Side-chain replacements in a nanobody designed against beta-lactamase HcpA

The nanobody covers a mostly helical surface of beta-lactamase HcpA from Morganellaceae, where aromatic and aliphatic side chains lie alongside polar and charged ones. All structures and changes in binding described here come from a computational model, and none is an experimental observation.

The target sequence, possibly a single domain of the protein, is: MYYDGKGVKQDYHQAFQWFTKAADKGDATAQGLLGFMYDNGEGVRQNKPLAKKWFGKSCDNGEQAGCTMYKRLNESGY

The starting nanobody, of 123 residues, is: EVQLLESGGGEVQPGGSLRLSCAASGFTFSKDFMSWYRQAPGKQREWVSVIPPGGPTYYAESVKGRFTISRDNAKNTLYLQMSSLRAEDTAVYYCVRVAVDSGRGGFSFNTYWGQGTLVTVKP

Here is the predicted structure of the unmutated complex.
Amino acid sequence: MYYDGKGVKQDYHQAFQWFTKAADKGDATAQGLLGFMYDNGEGVRQNKPLAKKWFGKSCDNGEQAGCTMYKRLNESGY
Amino acid sequence: EVQLLESGGGEVQPGGSLRLSCAASGFTFSKDFMSWYRQAPGKQREWVSVIPPGGPTYYAESVKGRFTISRDNAKNTLYLQMSSLRAEDTAVYYCVRVAVDSGRGGFSFNTYWGQGTLVTVKP
Repeated sequence: MYYDGKGVKQDYHQAFQWFTKAADKGDATAQGLLGFMYDNGEGVRQNKPLAKKWFGKSCDNGEQAGCTMYKRLNESGY
Repeated sequence: EVQLLESGGGEVQPGGSLRLSCAASGFTFSKDFMSWYRQAPGKQREWVSVIPPGGPTYYAESVKGRFTISRDNAKNTLYLQMSSLRAEDTAVYYCVRVAVDSGRGGFSFNTYWGQGTLVTVKP
């Protein structure tokens, strides 16, 4: 088990866990970042429908980037 | 201490180009999501672009095809190449970092903003 927190192999996994915690609490920026991570498969397996869902939540919570990306994915058939 | 310092703003004619830079320090630049936002006088802040650590790049519809975000991890610098500039692009442009940082009591989710650099596109 790696000693943690100091920016080693855990960077993406820890960031994902903390972004998810913030996103679950309604943080629009964190919700948008999860959307981008799922959209491009960064640190997680790519999942466009799930990205769209997170972008939608981000949009609803006031992050303009979420609105733009939700619309783009919706128009692309996701 | 996280520092984000934008530069490269200025006045430009319609149709012109500018390249904005954001010098970053105090964190591991290569592993973070980096963004540009802008705020025109009397308007709310508007997302412009984001570059995840692994790419690809994403853009607001209003700038897609005209602006290019990039990063140079060796220089800890974020860039925004702006072309075909229009009057509605006049704004203060902010470099933004969103990250999970270690601190007192463990990790925390944080958003960091630079001071901004003004871009004015003449009428």

Residues are numbered sequentially along each chain, without an antibody numbering scheme. Each design makes one replacement in the current lead, the best nanobody up to that point, and is compared with it.

The first design has proline in place of Phe33, a CDR1 residue that rests against the target's Leu33 and Met37. It ranks worse, and the starting nanobody remains the current lead. The model finds no reliable placement for the variant. Proline removes an aromatic ring from a hydrophobic patch and restricts the backbone, and either could be responsible.

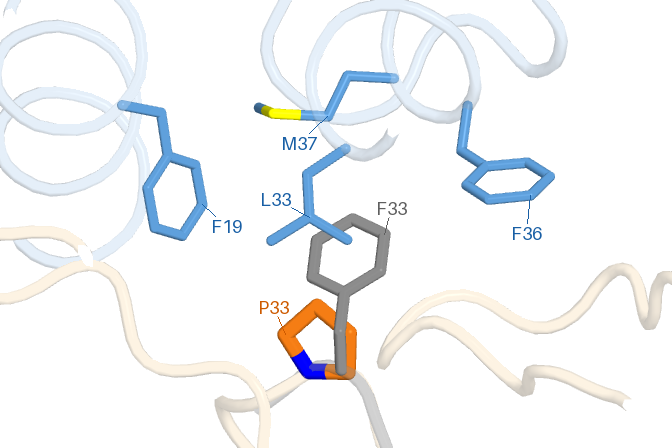
Proline (new, orange) in place of Phe33 (old, gray), overlaid on the earlier design's pose, with target residues Phe19, Leu33, Phe36 and Met37 in blue. Only one of the repeated predictions is pictured each time, with dashes for its possible hydrogen bonds; the text follows the consensus of the predictions, so the two can differ.

In CDR2, glycine goes in place of Pro52, which only grazes the target's Asn40 and Glu42. Predicted binding is reduced, and the replacement is dropped. The variant's position on the target is uncertain. Since the proline makes so little contact, the cost may come from a more flexible loop.

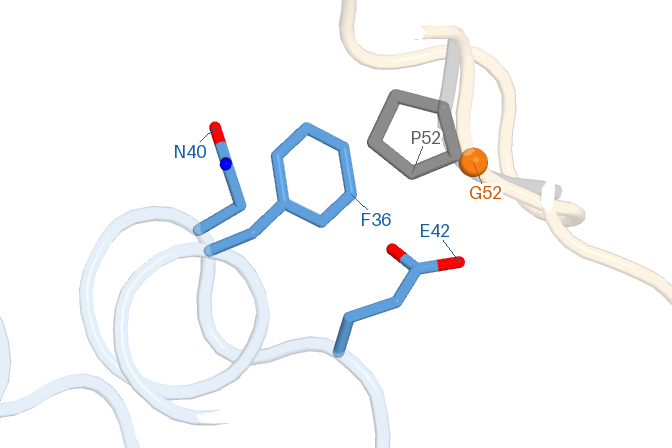
Glycine in place of Pro52, with target residues Phe36, Asn40 and Glu42.

Phenylalanine in place of Ala99 enlarges a CDR3 residue that lightly touches the target's Phe19. This design ranks worse and is set aside. No dependable complex emerges, so a lack of room for the ring is only a possible explanation.

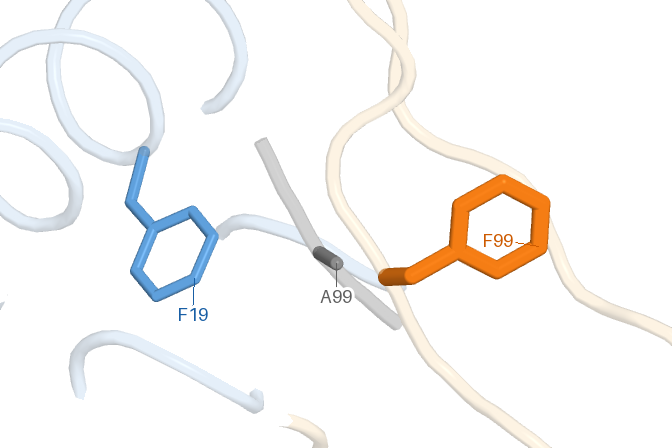
Phenylalanine in place of Ala99, with target residue Phe19.

The next design puts serine in place of Val98, a CDR3 residue lying against the target's Thr29 and Leu33. Predicted binding is greatly improved, and this design becomes the current lead. Serine only brushes the same residues, so its contacts do not explain the gain. A smaller, polar side chain may let CDR3 settle more favorably.

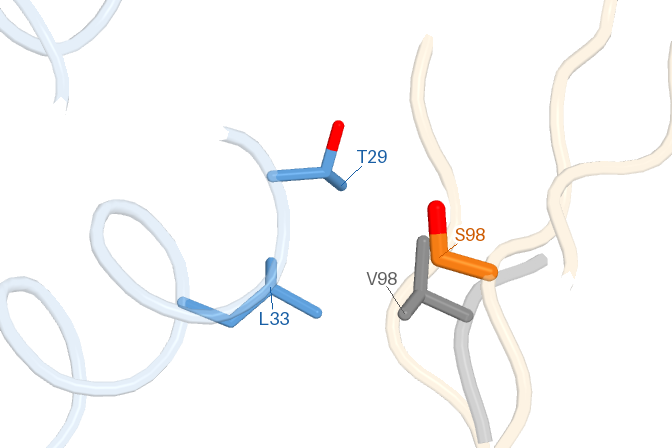
Serine in place of Val98, with target residues Thr29 and Leu33.

Isoleucine is then tried in place of Phe33, whose ring in the current lead meets the target's Phe19 as well as Leu33 and Met37. The design ranks far worse, so phenylalanine stays. The model cannot place this variant with confidence. Together with the proline result, this suggests that the patch needs a broad, flat ring and that hydrophobicity alone is insufficient.

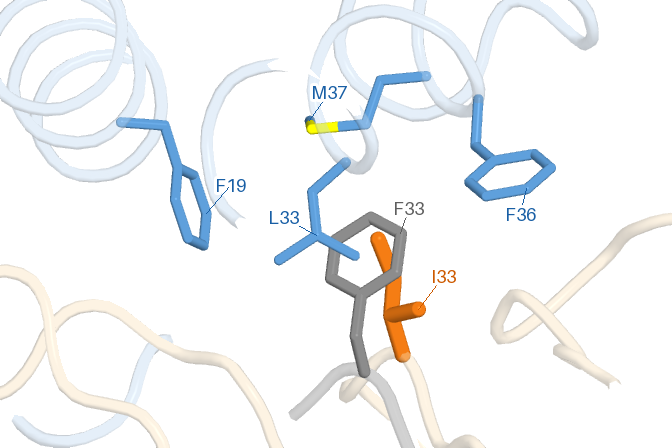
Isoleucine in place of Phe33, with target residues Phe19, Leu33, Phe36 and Met37.

Asparagine in place of Thr111 alters a CDR3 residue in marginal contact with the target's Thr29. Predicted binding is essentially unchanged, and the current lead stands. Asparagine sits more closely against Thr29, but this contact appears to add little.

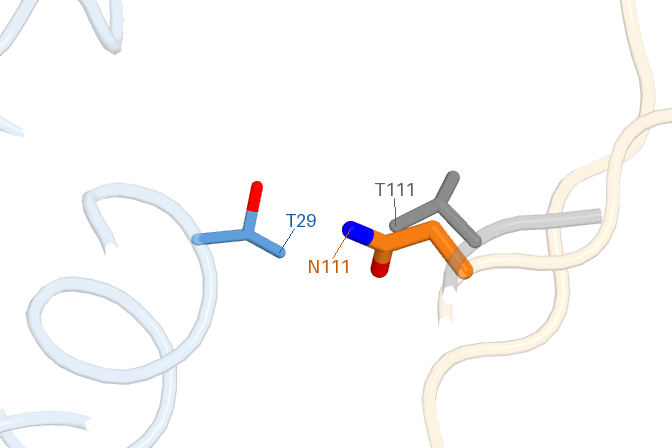
Asparagine in place of Thr111, with target residue Thr29.

Also in CDR3, leucine goes in place of Phe109, which nestles among the target's Phe19, Ala22, Asp27, Thr29, Ala30 and Leu33. The variant is expected to be a weaker binder and is not kept. Leucine loses contact with Ala22 and Leu33 while retaining the rest, probably because it fills this largely nonpolar site less completely.

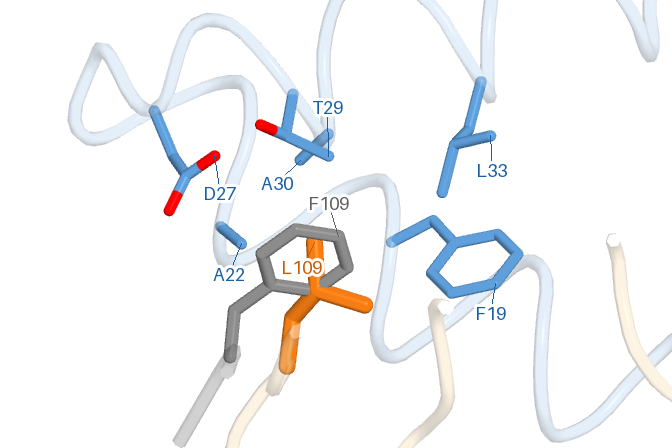
Leucine in place of Phe109, with target residues Phe19, Ala22, Asp27, Thr29, Ala30 and Leu33.

Phenylalanine in place of Tyr58 removes a hydroxyl group from CDR2. The tyrosine lies against the target's Phe36, Asp39 and Met69 and forms a hydrogen bond with Asp39. Predicted binding is sharply reduced, and tyrosine is retained. Although the variant yields no trustworthy bound structure, the side chains differ only by the hydroxyl, which points to the bond with Asp39 as an important anchor.

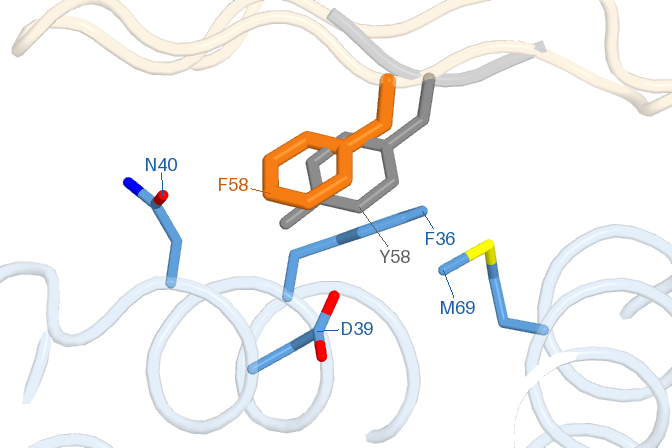
Phenylalanine in place of Tyr58, with target residues Phe36, Asp39, Asn40 and Met69.

Glycine in place of Pro52 recurs, now alongside Ser98, where the proline still only skims the target's Asn40 and Glu42. The design ranks far worse and is discarded. The nanobody shifts on the target, leaving glycine in faint contact with the target's Phe36. The binder's Phe33 and Pro56 also reach Phe36, and its Tyr58 gains a hydrogen bond to the target's Asn40. These additions apparently fail to offset what may again be a looser CDR2.

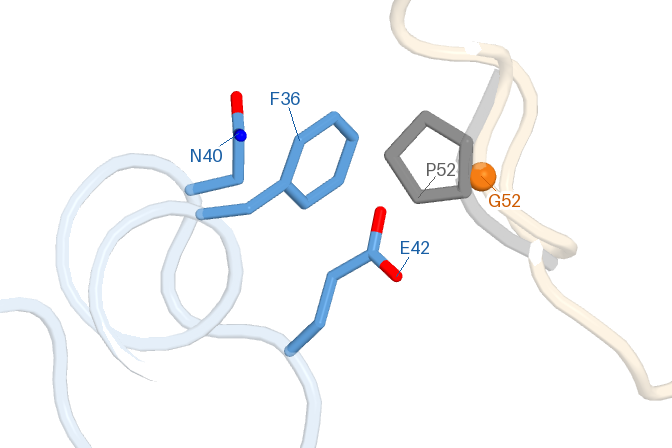
Glycine in place of Pro52, with target residues Phe36, Asn40 and Glu42.

Serine in place of Thr111 trims a methyl group from a residue that just reaches the target's Thr29. The design ranks about level with the current lead, which is kept. Serine makes the same slight contact, and the position seems tolerant of small polar side chains.

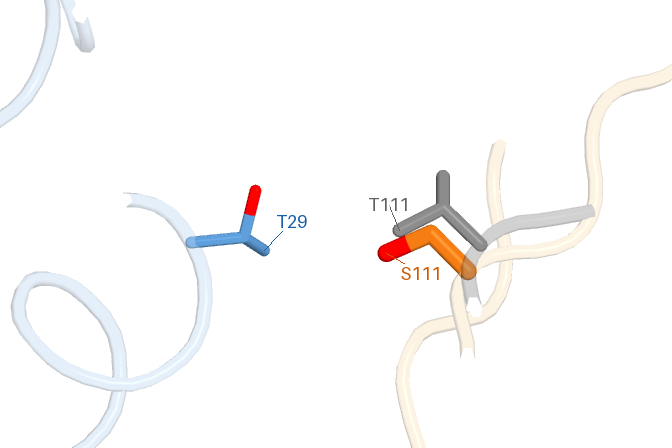
Serine in place of Thr111, with target residue Thr29.

Histidine in place of Phe109 puts a different ring into the site lined by the target's Phe19, Ala22, Asp27, Thr29, Ala30 and Leu33. This variant is expected to be a much weaker binder and is rejected. Histidine keeps only the polar partners, Asp27 and Thr29. Elsewhere, the binder's Lys31 gains packing against the target's Asp11, and its Tyr58 a hydrogen bond to the target's Asn40. Histidine gives up more nonpolar contact than leucine does, which plausibly explains the larger penalty.

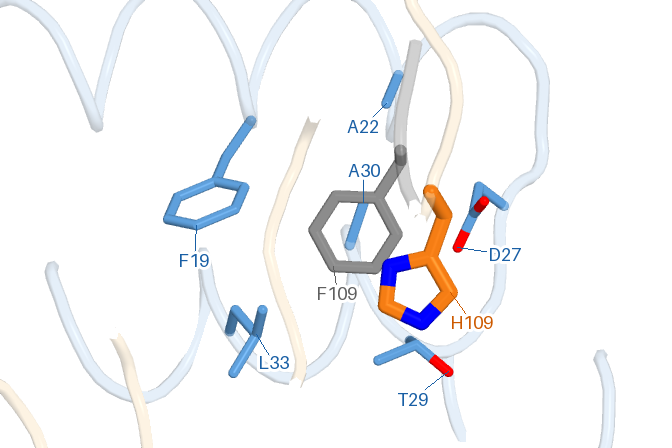
Histidine in place of Phe109, with target residues Phe19, Ala22, Asp27, Thr29, Ala30 and Leu33.

Another design has threonine in place of Val50, a CDR2 residue that leans on the target's Phe36. Predicted binding stays about the same, and valine is kept. Threonine preserves the contact, probably because its branched shape closely matches that of valine.

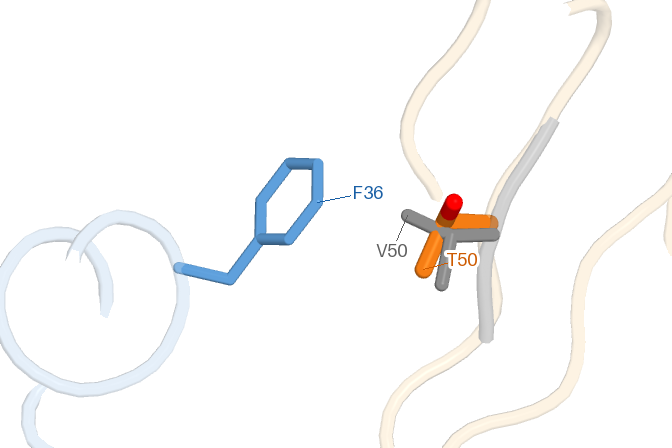
Threonine in place of Val50, with target residue Phe36.

Serine in place of Pro56 changes a CDR2 residue that sits against the target's Asn40. The design ranks better and becomes the current lead, carrying both Ser56 and Ser98. The new serine forms a hydrogen bond with Asn40, a pairing that likely suits this polar residue better than contact with a proline ring.

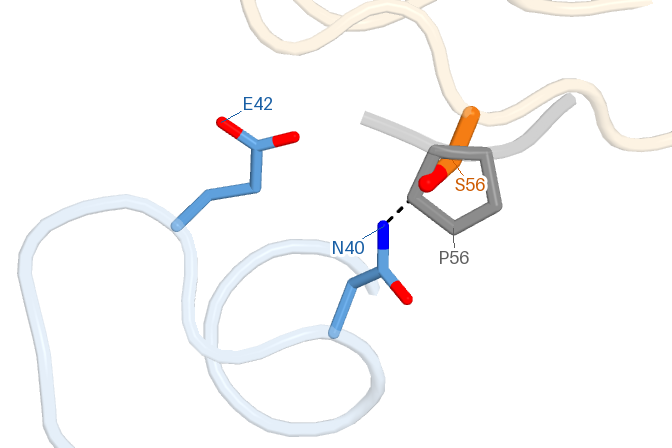
Serine in place of Pro56, with target residues Asn40 and Glu42.

In the same loop, leucine goes in place of Pro53, which contacts the target's Tyr12. Predicted binding is effectively unchanged, and the replacement is not carried forward. Leucine still touches Tyr12 and adds backbone hydrogen bonds with the target's Tyr12 and Glu42. However, the binder's Lys31 loses its salt bridge to the target's Asp11, and its Trp47 no longer rests on the target's Phe36. The gains and losses may cancel.

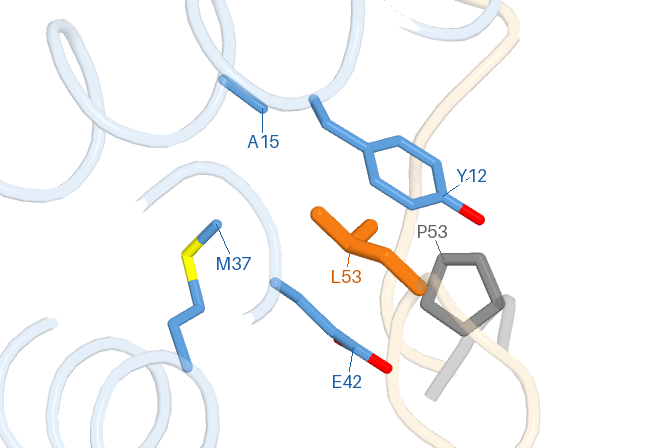
Leucine in place of Pro53, with target residues Tyr12, Ala15, Met37 and Glu42.

Threonine is tried in place of Pro52, which in the current lead lies against the target's Glu42. Predicted binding is improved, making this design the current lead. Threonine forms a hydrogen bond with Glu42. Unlike glycine, it offers a hydroxyl to the acidic residue, and its branched side chain probably keeps some restraint on the loop.

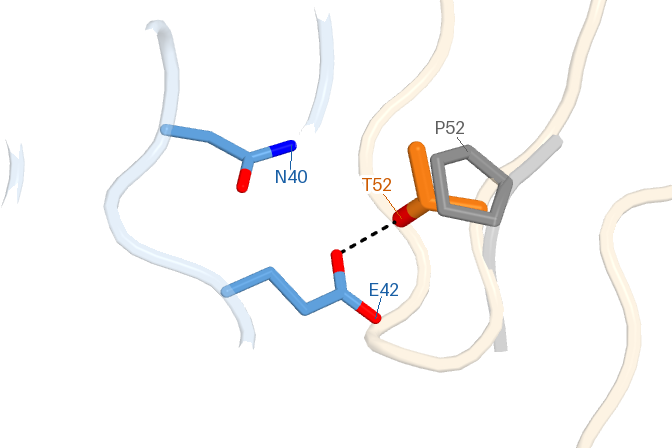
Threonine in place of Pro52, with target residues Asn40 and Glu42.

Phenylalanine in place of Val100 enlarges a CDR3 side chain that touches the target's Ala15, Trp18 and Phe19. The design ranks about the same, so valine stays. The ring keeps Trp18 and Phe19 and exchanges Ala15 for the target's Ala22, apparently moving the hydrophobic contact along the helix without net benefit.

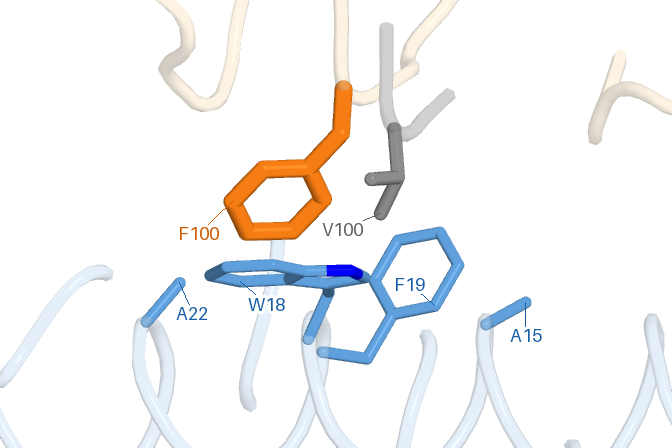
Phenylalanine in place of Val100, with target residues Ala15, Trp18, Phe19 and Ala22.

The best design overall has threonine in place of Pro52, serine in place of Pro56 and serine in place of Val98. It ranks far better than the starting nanobody, and its interface is predicted with confidence.

Its sequence is: EVQLLESGGGEVQPGGSLRLSCAASGFTFSKDFMSWYRQAPGKQREWVSVITPGGSTYYAESVKGRFTISRDNAKNTLYLQMSSLRAEDTAVYYCVRSAVDSGRGGFSFNTYWGQGTLVTVKP

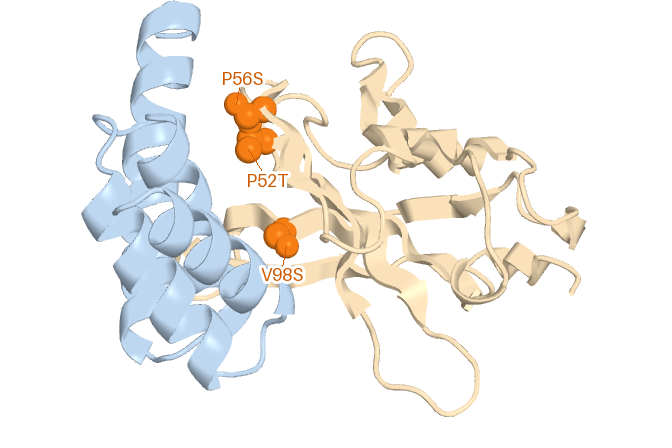
The whole final complex, with the target pale blue, the binder pale orange and the side chains that differ from the start as orange spheres.

Against this target, the predictions favor aromatic side chains on the hydrophobic helical surface. The binder's Phe33 covers the target's Phe19, Leu33 and Met37, and its Phe109 fills the neighboring site around Ala22 and Ala30. Binder position 58 calls for tyrosine, whose hydroxyl bonds to the target's Asp39 and, in the final design, Asn40. Opposite the target's Glu42 and Asn40, small hydrogen-bonding residues are favored, namely Thr52 and Ser56. Serine is strongly preferred to valine at binder position 98, although it makes little contact. The final model also holds salt bridges from the binder's Lys31 and Glu61 to the target's Asp11 and Arg72, respectively, but no replacement tests them directly.

Binder positions 50, 53, 100 and 111 accept the replacements tried without predicted gain. The predictions argue against proline or isoleucine at 33, smaller or more polar side chains at 109, loss of the hydroxyl at 58, glycine at 52 and a bulky ring at 99.